# Shaping a nanobody interface for FlgD

The site on the basal-body rod modification protein FlgD from Pseudomonadota posed a problem of polar recognition. Its strands and loops mix acidic and hydroxyl-bearing side chains with scattered hydrophobic ones, and a binder covering such a surface must replace the hydrogen bonds it makes with water. All structures and outcomes described here were computed, so experiments might show different effects.

Target sequence: MTIATDPIQNWAAQAQAAAEAQAKKDQTLGIDSFLTLMTAQLRNQDPLKPLEGTEFISQLATFGTVTGVQDMGASLETLASSLRATQTLNGATMIGRDILASADSFDHTQGGSVTGQIDVPPGTTSLQLRITDSTGAVVREIQLETAEGAQNFTWDGLRNDGTQAESDTYDIEAVATVQGETGSLEVLMSGRVSSVSLDATGTNLSLNTATLGSISMADVRRVQ

Starting nanobody: QVQLVESGGGVVQPGRSLRLSCAASGFFIYNFDMGWYRQAPGKQRELVASISGGDGITYYADSVKGRFTISRDNSKNTMYLQMNSLKPEDTAVYYCAKFKRRGSDIEPSVWGQGTQVTVSS

Modelled complex:
């Protein structure tokens, strides 16, 4: 474009309108707005006092750095959104599934049953599941097989006397004799995932179950 | 019967080290969450360090991070607290605890009797 006094002023007005339109569309396109304004300043520059090359280059370098940082920020937000979407999708696939997690207590609904697993070590000669109520009274004792490995168990919800246990929170203990020493083994309780929750950051996924309450994904030992 | 017995406390000068032991009986510590608490005179009992069952993930209070190390020896059914670079503010009765777990909710259920640690010049 050849330079004339009237075309220069018209050019600056068009450049500002273009910069305003782009700023309105996309916050990451700040370089176009900046270049538009700088172009207008260069066209109105006094020929006896030319813009120093160092100052102009510094302005361009600063603007390029800001735009690059903005582009990286937008890319990071895109990656974060994709990770949140993946976490949400992963959580949604868990709804309706049964999970196993370590538990010393669980919630029982009258008329229901609960299941779980115990990893039985070698040398186990006795294994008994003991369920106690919130007052500490023994509600049920169940003899379990002592074969090494993952052993499933079921509590049918009945007390030792055959009556149904009421809805409540119960304690559960696997009492074993292992290589001549008696002690408690870890119990993995089953819980049905009814819903999932994300924290405010969207990075921590919790699974809601009736049996075990809220369980972090990190605390899930097995999925069935 | 679940029991926890602490040992290894004593009187030491600042900058020295102590190792506390917590011998467990009545349960196999392998997959149970356990921790160390301390109670200074006139203060509430506070969690100092913990170790998760199975995978052994550790937590440390900010006041002891980098100086204290929690560990366990499953063959001896014993948990340890290695306390390095001791300061006068570490003076307290130290308790080990077995946690009760329901999913991701944990809380202490059994306490030891405690061992006194005194750090003084």
């Amino acid at each position: 474009m050849t330079i004339a006094t009237d075309p220069i002023q018209n050019w600056a007005a068009q450049a500002q309108a273009a910069a305003e339109a782009q700023a309105k569309k996309d916050q990451t396109l700040g370089i176009d707005s900046f270049l538009t304004l700088m172009t207008a300043q260069l066209r109105n520059q006094d020929p006896l006092k030319p813009l120093e090359g160092t100052e102009f280059i510094s302005q361009l370098a600063t603007f390029g750095t800001v735009t690059g940082v903005q582009d990286m920020g937008a890319s990071l937000e895109t990656l974060a959104s994709s990770l949140r979407a993946t976490q949400t999708l992963n959580g949604a696939t868990m709804i309706g599934r049964d999970i196993l997690a370590s538990a010393d207590s669980f919630d029982h609904t009258q008329g229901g049953s609960v299941t779980g697993q115990i990893d039985v070590p070698p040398g186990t000669t006795s294994l008994q599941l003991r369920i106690t109520d919130s007052t500490g009274a023994v509600v049920r004792e169940i003899q379990l097989e002592t074969a090494e490995g993952a052993q499933n168990f079921t509590w049918d919800g009945l007390r030792n006397d055959g009556t149904q246990a009421e809805s409540d929170t119960y304690d559960i203990e696997a009492v074993a004799t292992v290589q001549g020493e008696t002690g408690s083994l870890e119990v993995l309780m089953s819980g049905r995932v009814s819903s999932v929750s994300l924290d405010a950051t969207g990075t921590n996924l919790s699974l809601n179950t009736a049996t075990l309450g809220s369980i972090s994904m990190a605390d899930v030992r097995r999925v069935q | 019967q679940v029991q926890l017995v602490e040992s290894g406390g004593g009187v030491v000068q600042p900058g020295r080290s102590l190792r506390l032991s917590c011998a467990a009986s009545g349960f196999f510590i392998y997959n149970f969450d356990m921790g160390w608490y301390r109670q200074a005179p006139g203060k509430q009992r506070e969690l100092v360090a913990s170790i998760s069952g199975g995978d052994g993930i550790t937590y440390y209070a900010d006041s002891v991070k980098g100086r204290f190390t929690i560990s366990r020896d499953n063959s001896k059914n014993t948990m340890y607290l290695q306390m390095n670079s001791l300061k006068p503010e570490d003076t307290a009765v130290y308790y080990c605890a077995k946690f009760k777990r329901r999913g991701s909710d944990i809380e202490p259920s059994v306490w030891g009797q405690g061992t006194q640690v005194t750090v003084s010049s």

Numbering is sequential along each chain and follows no antibody scheme. At the start, the binder's CDR1 lay against target residues between V178 and E186, while CDR3 met the target backbone at D104 and S105 and reached several carboxylates.

## Trial 1: G54R/I57Y

The CDR2 pair G54R/I57Y came out ahead in the prediction and became the running best. Neither original residue had a steady target contact, and Y57 gained none. R54 lay against target R221 despite their like charges, and the pose shifted. These contacts did not explain the gain, and neither mutation was tested alone.

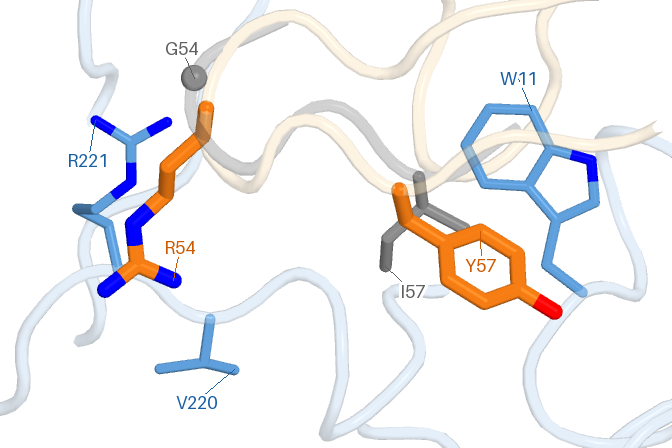
G54R/I57Y near target W11, V220 and R221, with old side chains gray, new ones orange and target residues blue. Each close-up shows one of several predicted models, with close polar atoms joined by dashes; the text counts only contacts that most of the models share.

## Trial 2: R102H

R102H in CDR3 was predicted to boost binding and was carried forward. Arginine had rested against target S105, whereas histidine hydrogen-bonded to target S105 and D107 and also touched F106. The compact imidazole probably fitted these polar groups better. Binder R101 and G103 gained backbone hydrogen bonds to target S105 and L212, respectively, and binder K98 formed a salt bridge with target D104.

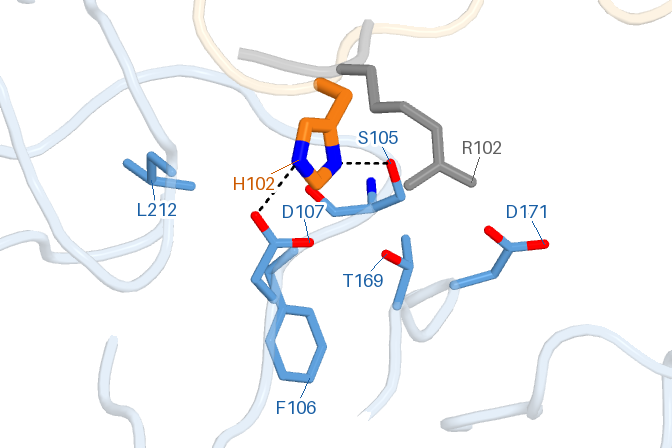
R102H with target S105, F106, D107 and L212.

## Trial 3: K98V

Computed binding went down sharply with K98V. Valine, short and uncharged, could not maintain this CDR3 position's salt bridge to target D104. The pose shifted, and binder K100 lost its bridge to target D171, suggesting that K98 had helped to orient the loop.

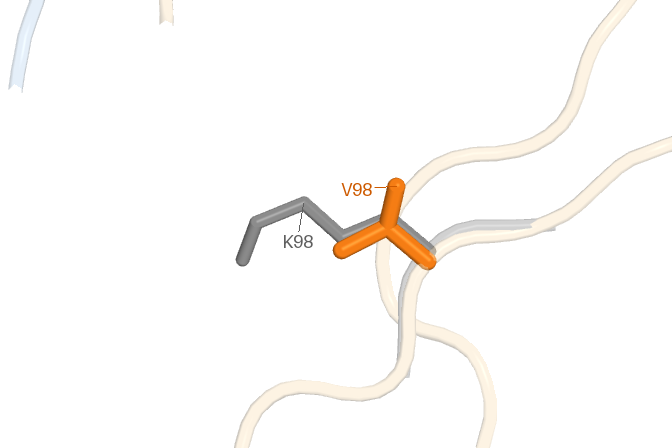
K98V, with the old binder laid onto the new pose and no target residue close enough to draw.

## Trial 4: K100N

K100N left predicted affinity about the same and was not kept. Asparagine preserved the CDR3 contact with target D104 but gave up the salt bridge to target D171, which therefore seemed to contribute little.

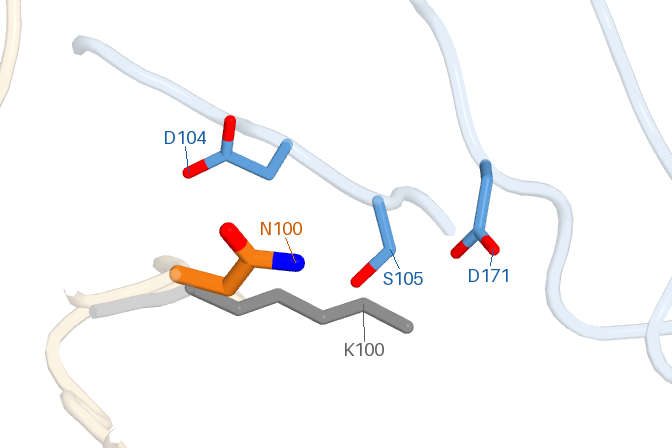
K100N with target D104, S105 and D171.

## Trial 5: F32M/F99G

F32M/F99G came out far behind the running best in the prediction. In CDR1, methionine retained the ring's contacts with target L185 and E186 but lost S184. Position 99 in CDR3 only grazed target D104 before and after, yet the neighbouring K98 salt bridge disappeared. Glycine may have loosened the loop, although the two effects could not be separated.

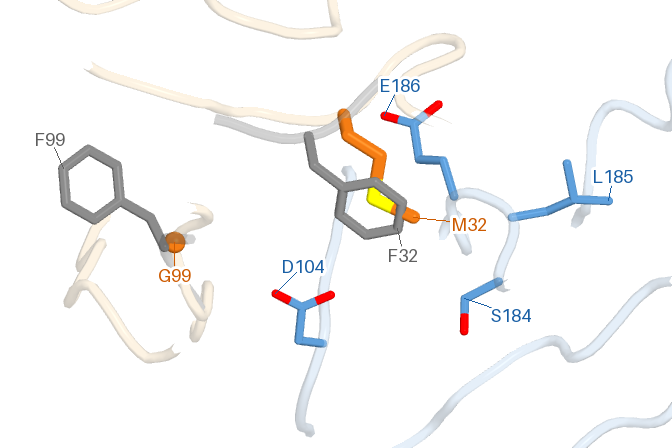
F32M/F99G with target D104, S184, L185 and E186.

## Trial 6: R54E/K100Y

Computed binding was essentially unchanged by R54E/K100Y, and the running best stood. Glutamate turned the like-charge pairing with target R221 into a salt bridge, while tyrosine exchanged lysine's bridge for hydrogen bonds to target S105 and D171. Binder H102 and G103 lost bonds to the target backbone, perhaps offsetting those gains.

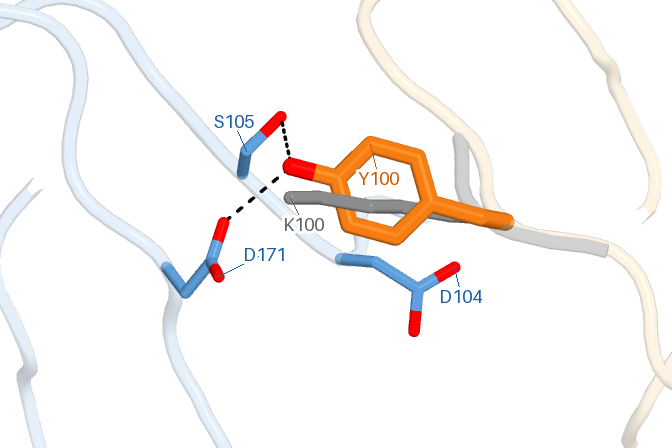
K100Y with target D104, S105 and D171.

## Trial 7: S104D

S104D in the binder's CDR3 came out level in the prediction and was set aside. Aspartate made more contact with target S214 and S216, but replaced serine's hydrogen bond to target D219 with a close approach of negative charges. The benefit and cost may have cancelled.

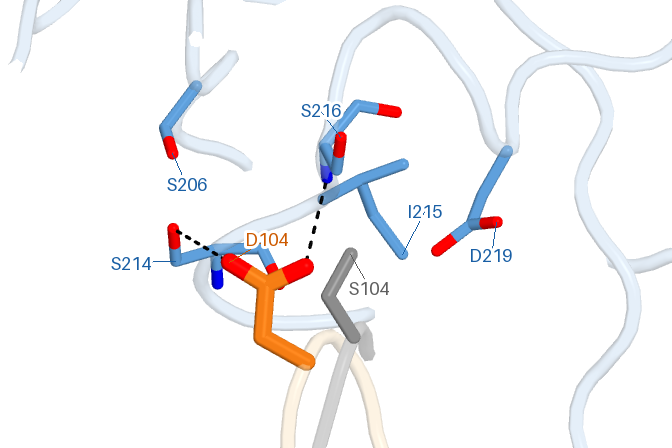
Binder S104D with target S214, I215, S216 and D219.

## Trial 8: H102P

H102P was expected to hurt binding severely. The variant could not be placed reliably on the target, so its contacts were unknown. Proline cannot reproduce histidine's hydrogen bonds to target S105 and D107, and its constrained backbone may also have distorted CDR3.

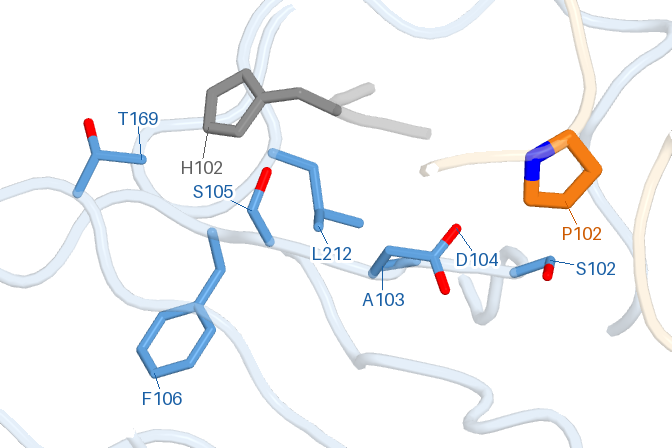
H102P laid onto the earlier design's pose, near target D104, S105, F106 and L212.

## Trial 9: F27M/F28L

Predicted affinity was much lower for F27M/F28L in CDR1. Binder F28 had spanned target V178, E181, T182, G183 and L185, but leucine reached only V178 and G183. M27 merely brushed target S184, where F27 had rested, and binder positions 26 and 28 lost their backbone bonds to that serine. One or both rings probably held the loop in place.

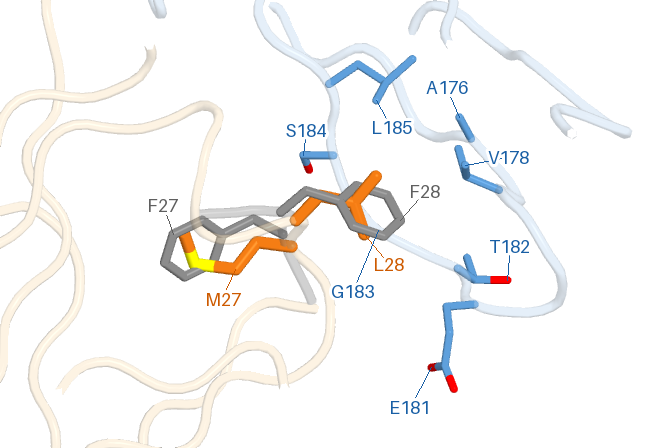
F27M/F28L with target V178 and E181 through L185.

## Trial 10: F32S

F32S was predicted to diminish binding. The binder's phenylalanine had covered target S184, L185 and E186, whereas serine made no lasting contact. Binder F27 also lost its packing and K98 its salt bridge, suggesting that bulk here supported the surrounding interface.

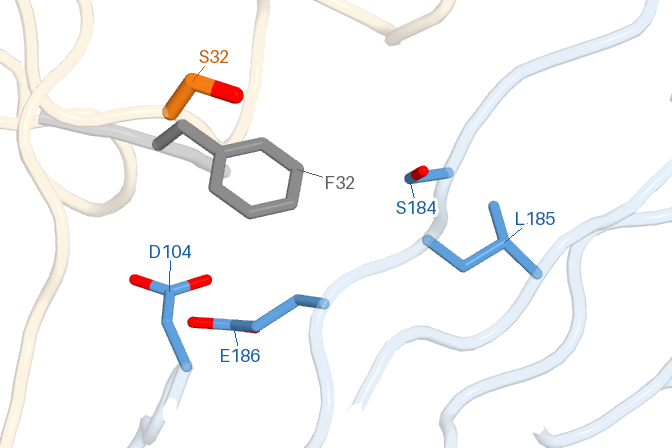
F32S with target D104, S184, L185 and E186.

## Trial 11: F28I/F99L

With F28I/F99L, computed binding went down. Isoleucine kept none of F28's steady contacts, while L99, like F99, only skimmed target D104. The lost CDR1 packing was a plausible cause, but F99L might have contributed, and the binder's K98 salt bridge also disappeared.

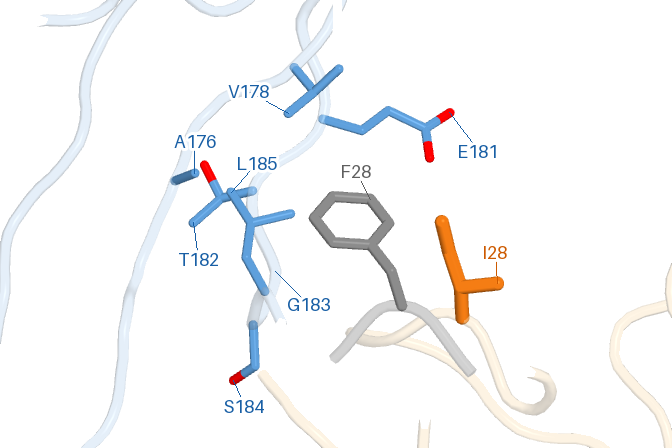
F28I with target V178 and E181 through L185.

## Trial 12: F32Y/R101Y

F32Y/R101Y fell far behind in the prediction. Binder Y32 touched target S184 but no longer L185 or E186. In CDR3, Y101 lost arginine's salt bridge to target D219, its packing against S102 and its backbone bond to S105. With both loops disturbed, neither mutation could be singled out.

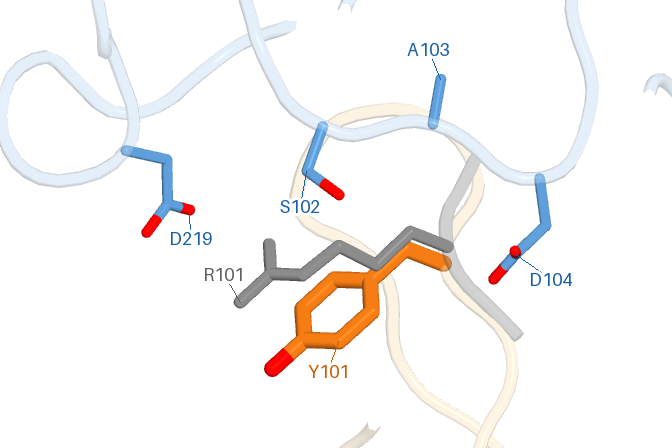
R101Y with target S102, A103, D104 and D219.

## Trial 13: F28M

F28M alone was predicted to diminish binding greatly. Methionine gave up the ring's broad contact and only glanced off target S184, while binder F27 and F32 also lost packing. A flexible hydrophobic chain apparently could not substitute for a flat aromatic face.

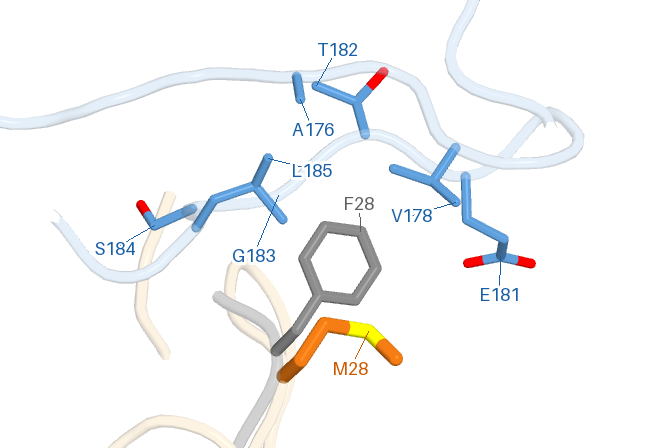
F28M with target V178 and E181 through L185.

## Trial 14: F27H

Predicted affinity was lower with F27H. The smaller, more polar ring scarcely reached target S184, against which phenylalanine had packed. Binder F28 also lost contact with target E181 and T182 and its backbone bond to S184, so F27 probably helped to seat its neighbour.

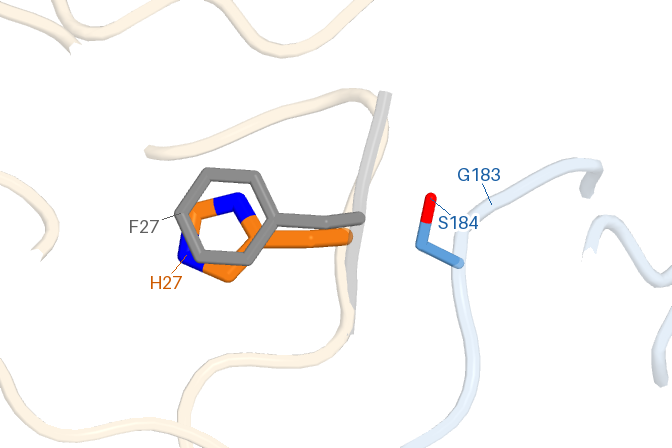
F27H with target G183 and S184.

## Trial 15: F28Y

F28Y was expected to hurt binding. Tyrosine retained much of the packing and hydrogen-bonded to the backbone of target E181, but lost contact with target T182 and the backbone bond to S184. Accommodating the hydroxyl may have displaced CDR1, implying that aromaticity alone was insufficient.

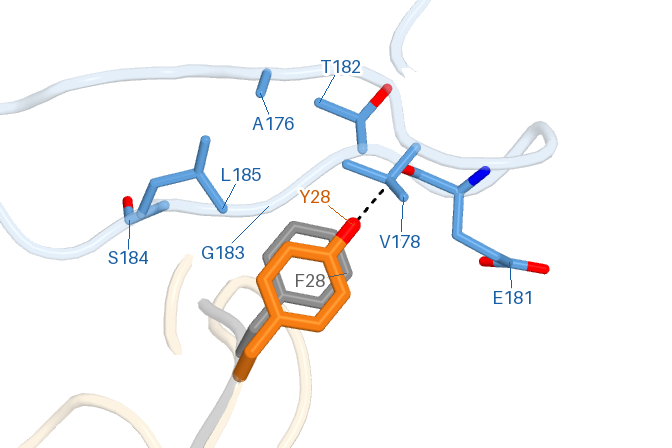
F28Y with target V178 and E181 through L185.

## Trial 16: N31Y

Computed binding went up with N31Y, which joined the running best. Asparagine at this CDR1 position had touched only target E186, while tyrosine also reached L185, plausibly burying more hydrophobic surface. Binder R54 gained a salt bridge to target E186. These gains apparently outweighed the loss of the binder's K98 bridge and some packing by F32 and S104.

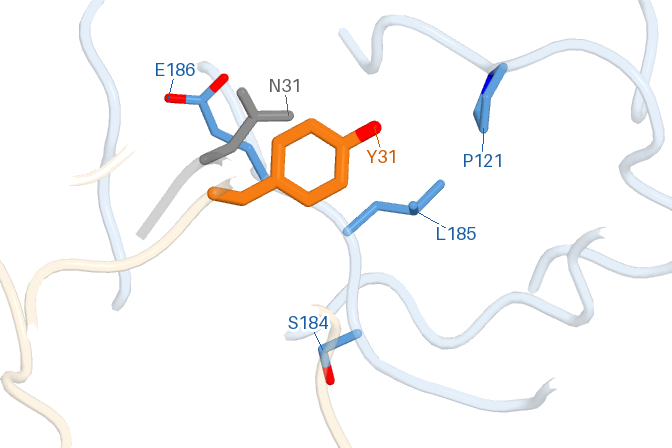
N31Y with target P121, S184, L185 and E186.

## Trial 17: R101K

R101K made no appreciable difference to predicted affinity and was not adopted. Lysine retained the packing against target S102 and the backbone bonds to D104 and S105, but lost the salt bridge to target D219. That bridge thus appeared dispensable.

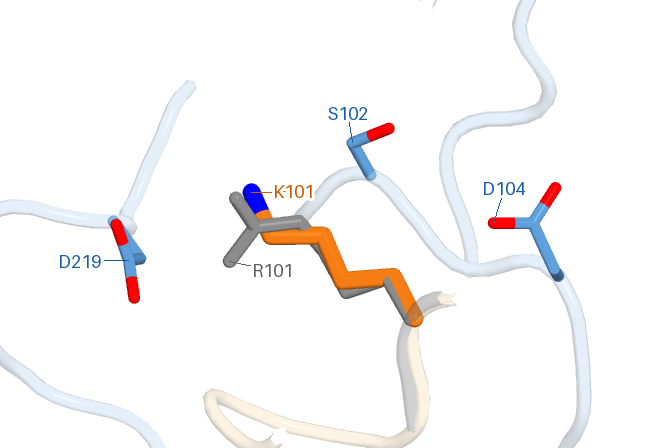
R101K with target S102, D104 and D219.

## The final design and what the target favored

The best design carried G54R/I57Y, R102H and N31Y. Its predicted affinity was far higher than that of the starting nanobody, and its interface was modelled with confidence.

Final sequence: QVQLVESGGGVVQPGRSLRLSCAASGFFIYYFDMGWYRQAPGKQRELVASISGRDGYTYYADSVKGRFTISRDNSKNTMYLQMNSLKPEDTAVYYCAKFKRHGSDIEPSVWGQGTQVTVSS

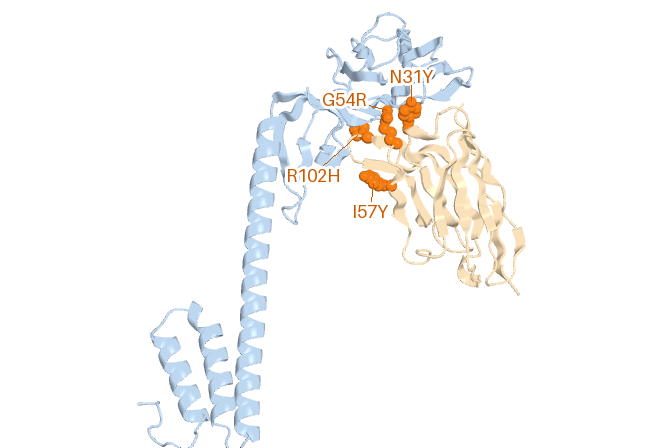
The final complex, with the target pale blue, the binder pale orange and side chains that differ from the start as orange spheres.

The predictions favored an aromatic CDR1 over the target segment from V178 to E186. Phenylalanine at binder position 28 outperformed both methionine and tyrosine, F27 and F32 appeared to support the loop, and tyrosine at 31 extended its packing. In CDR3, they favored histidine at 102 for hydrogen bonding to target S105 and D107, alongside backbone pairing through binder positions 101, 103 and 104. Lysine was preferred to valine at 98, although its salt bridge was absent from the final design. In CDR2, R54 and Y57 were supported only as a pair.

Charge matching was a weaker guide than this acidic surface suggested: binder position 100 tolerated asparagine, 101 lysine and 104 aspartate. The changes to avoid, according to the predictions, were replacing the CDR1 phenylalanines, putting valine at 98 and introducing proline at 102.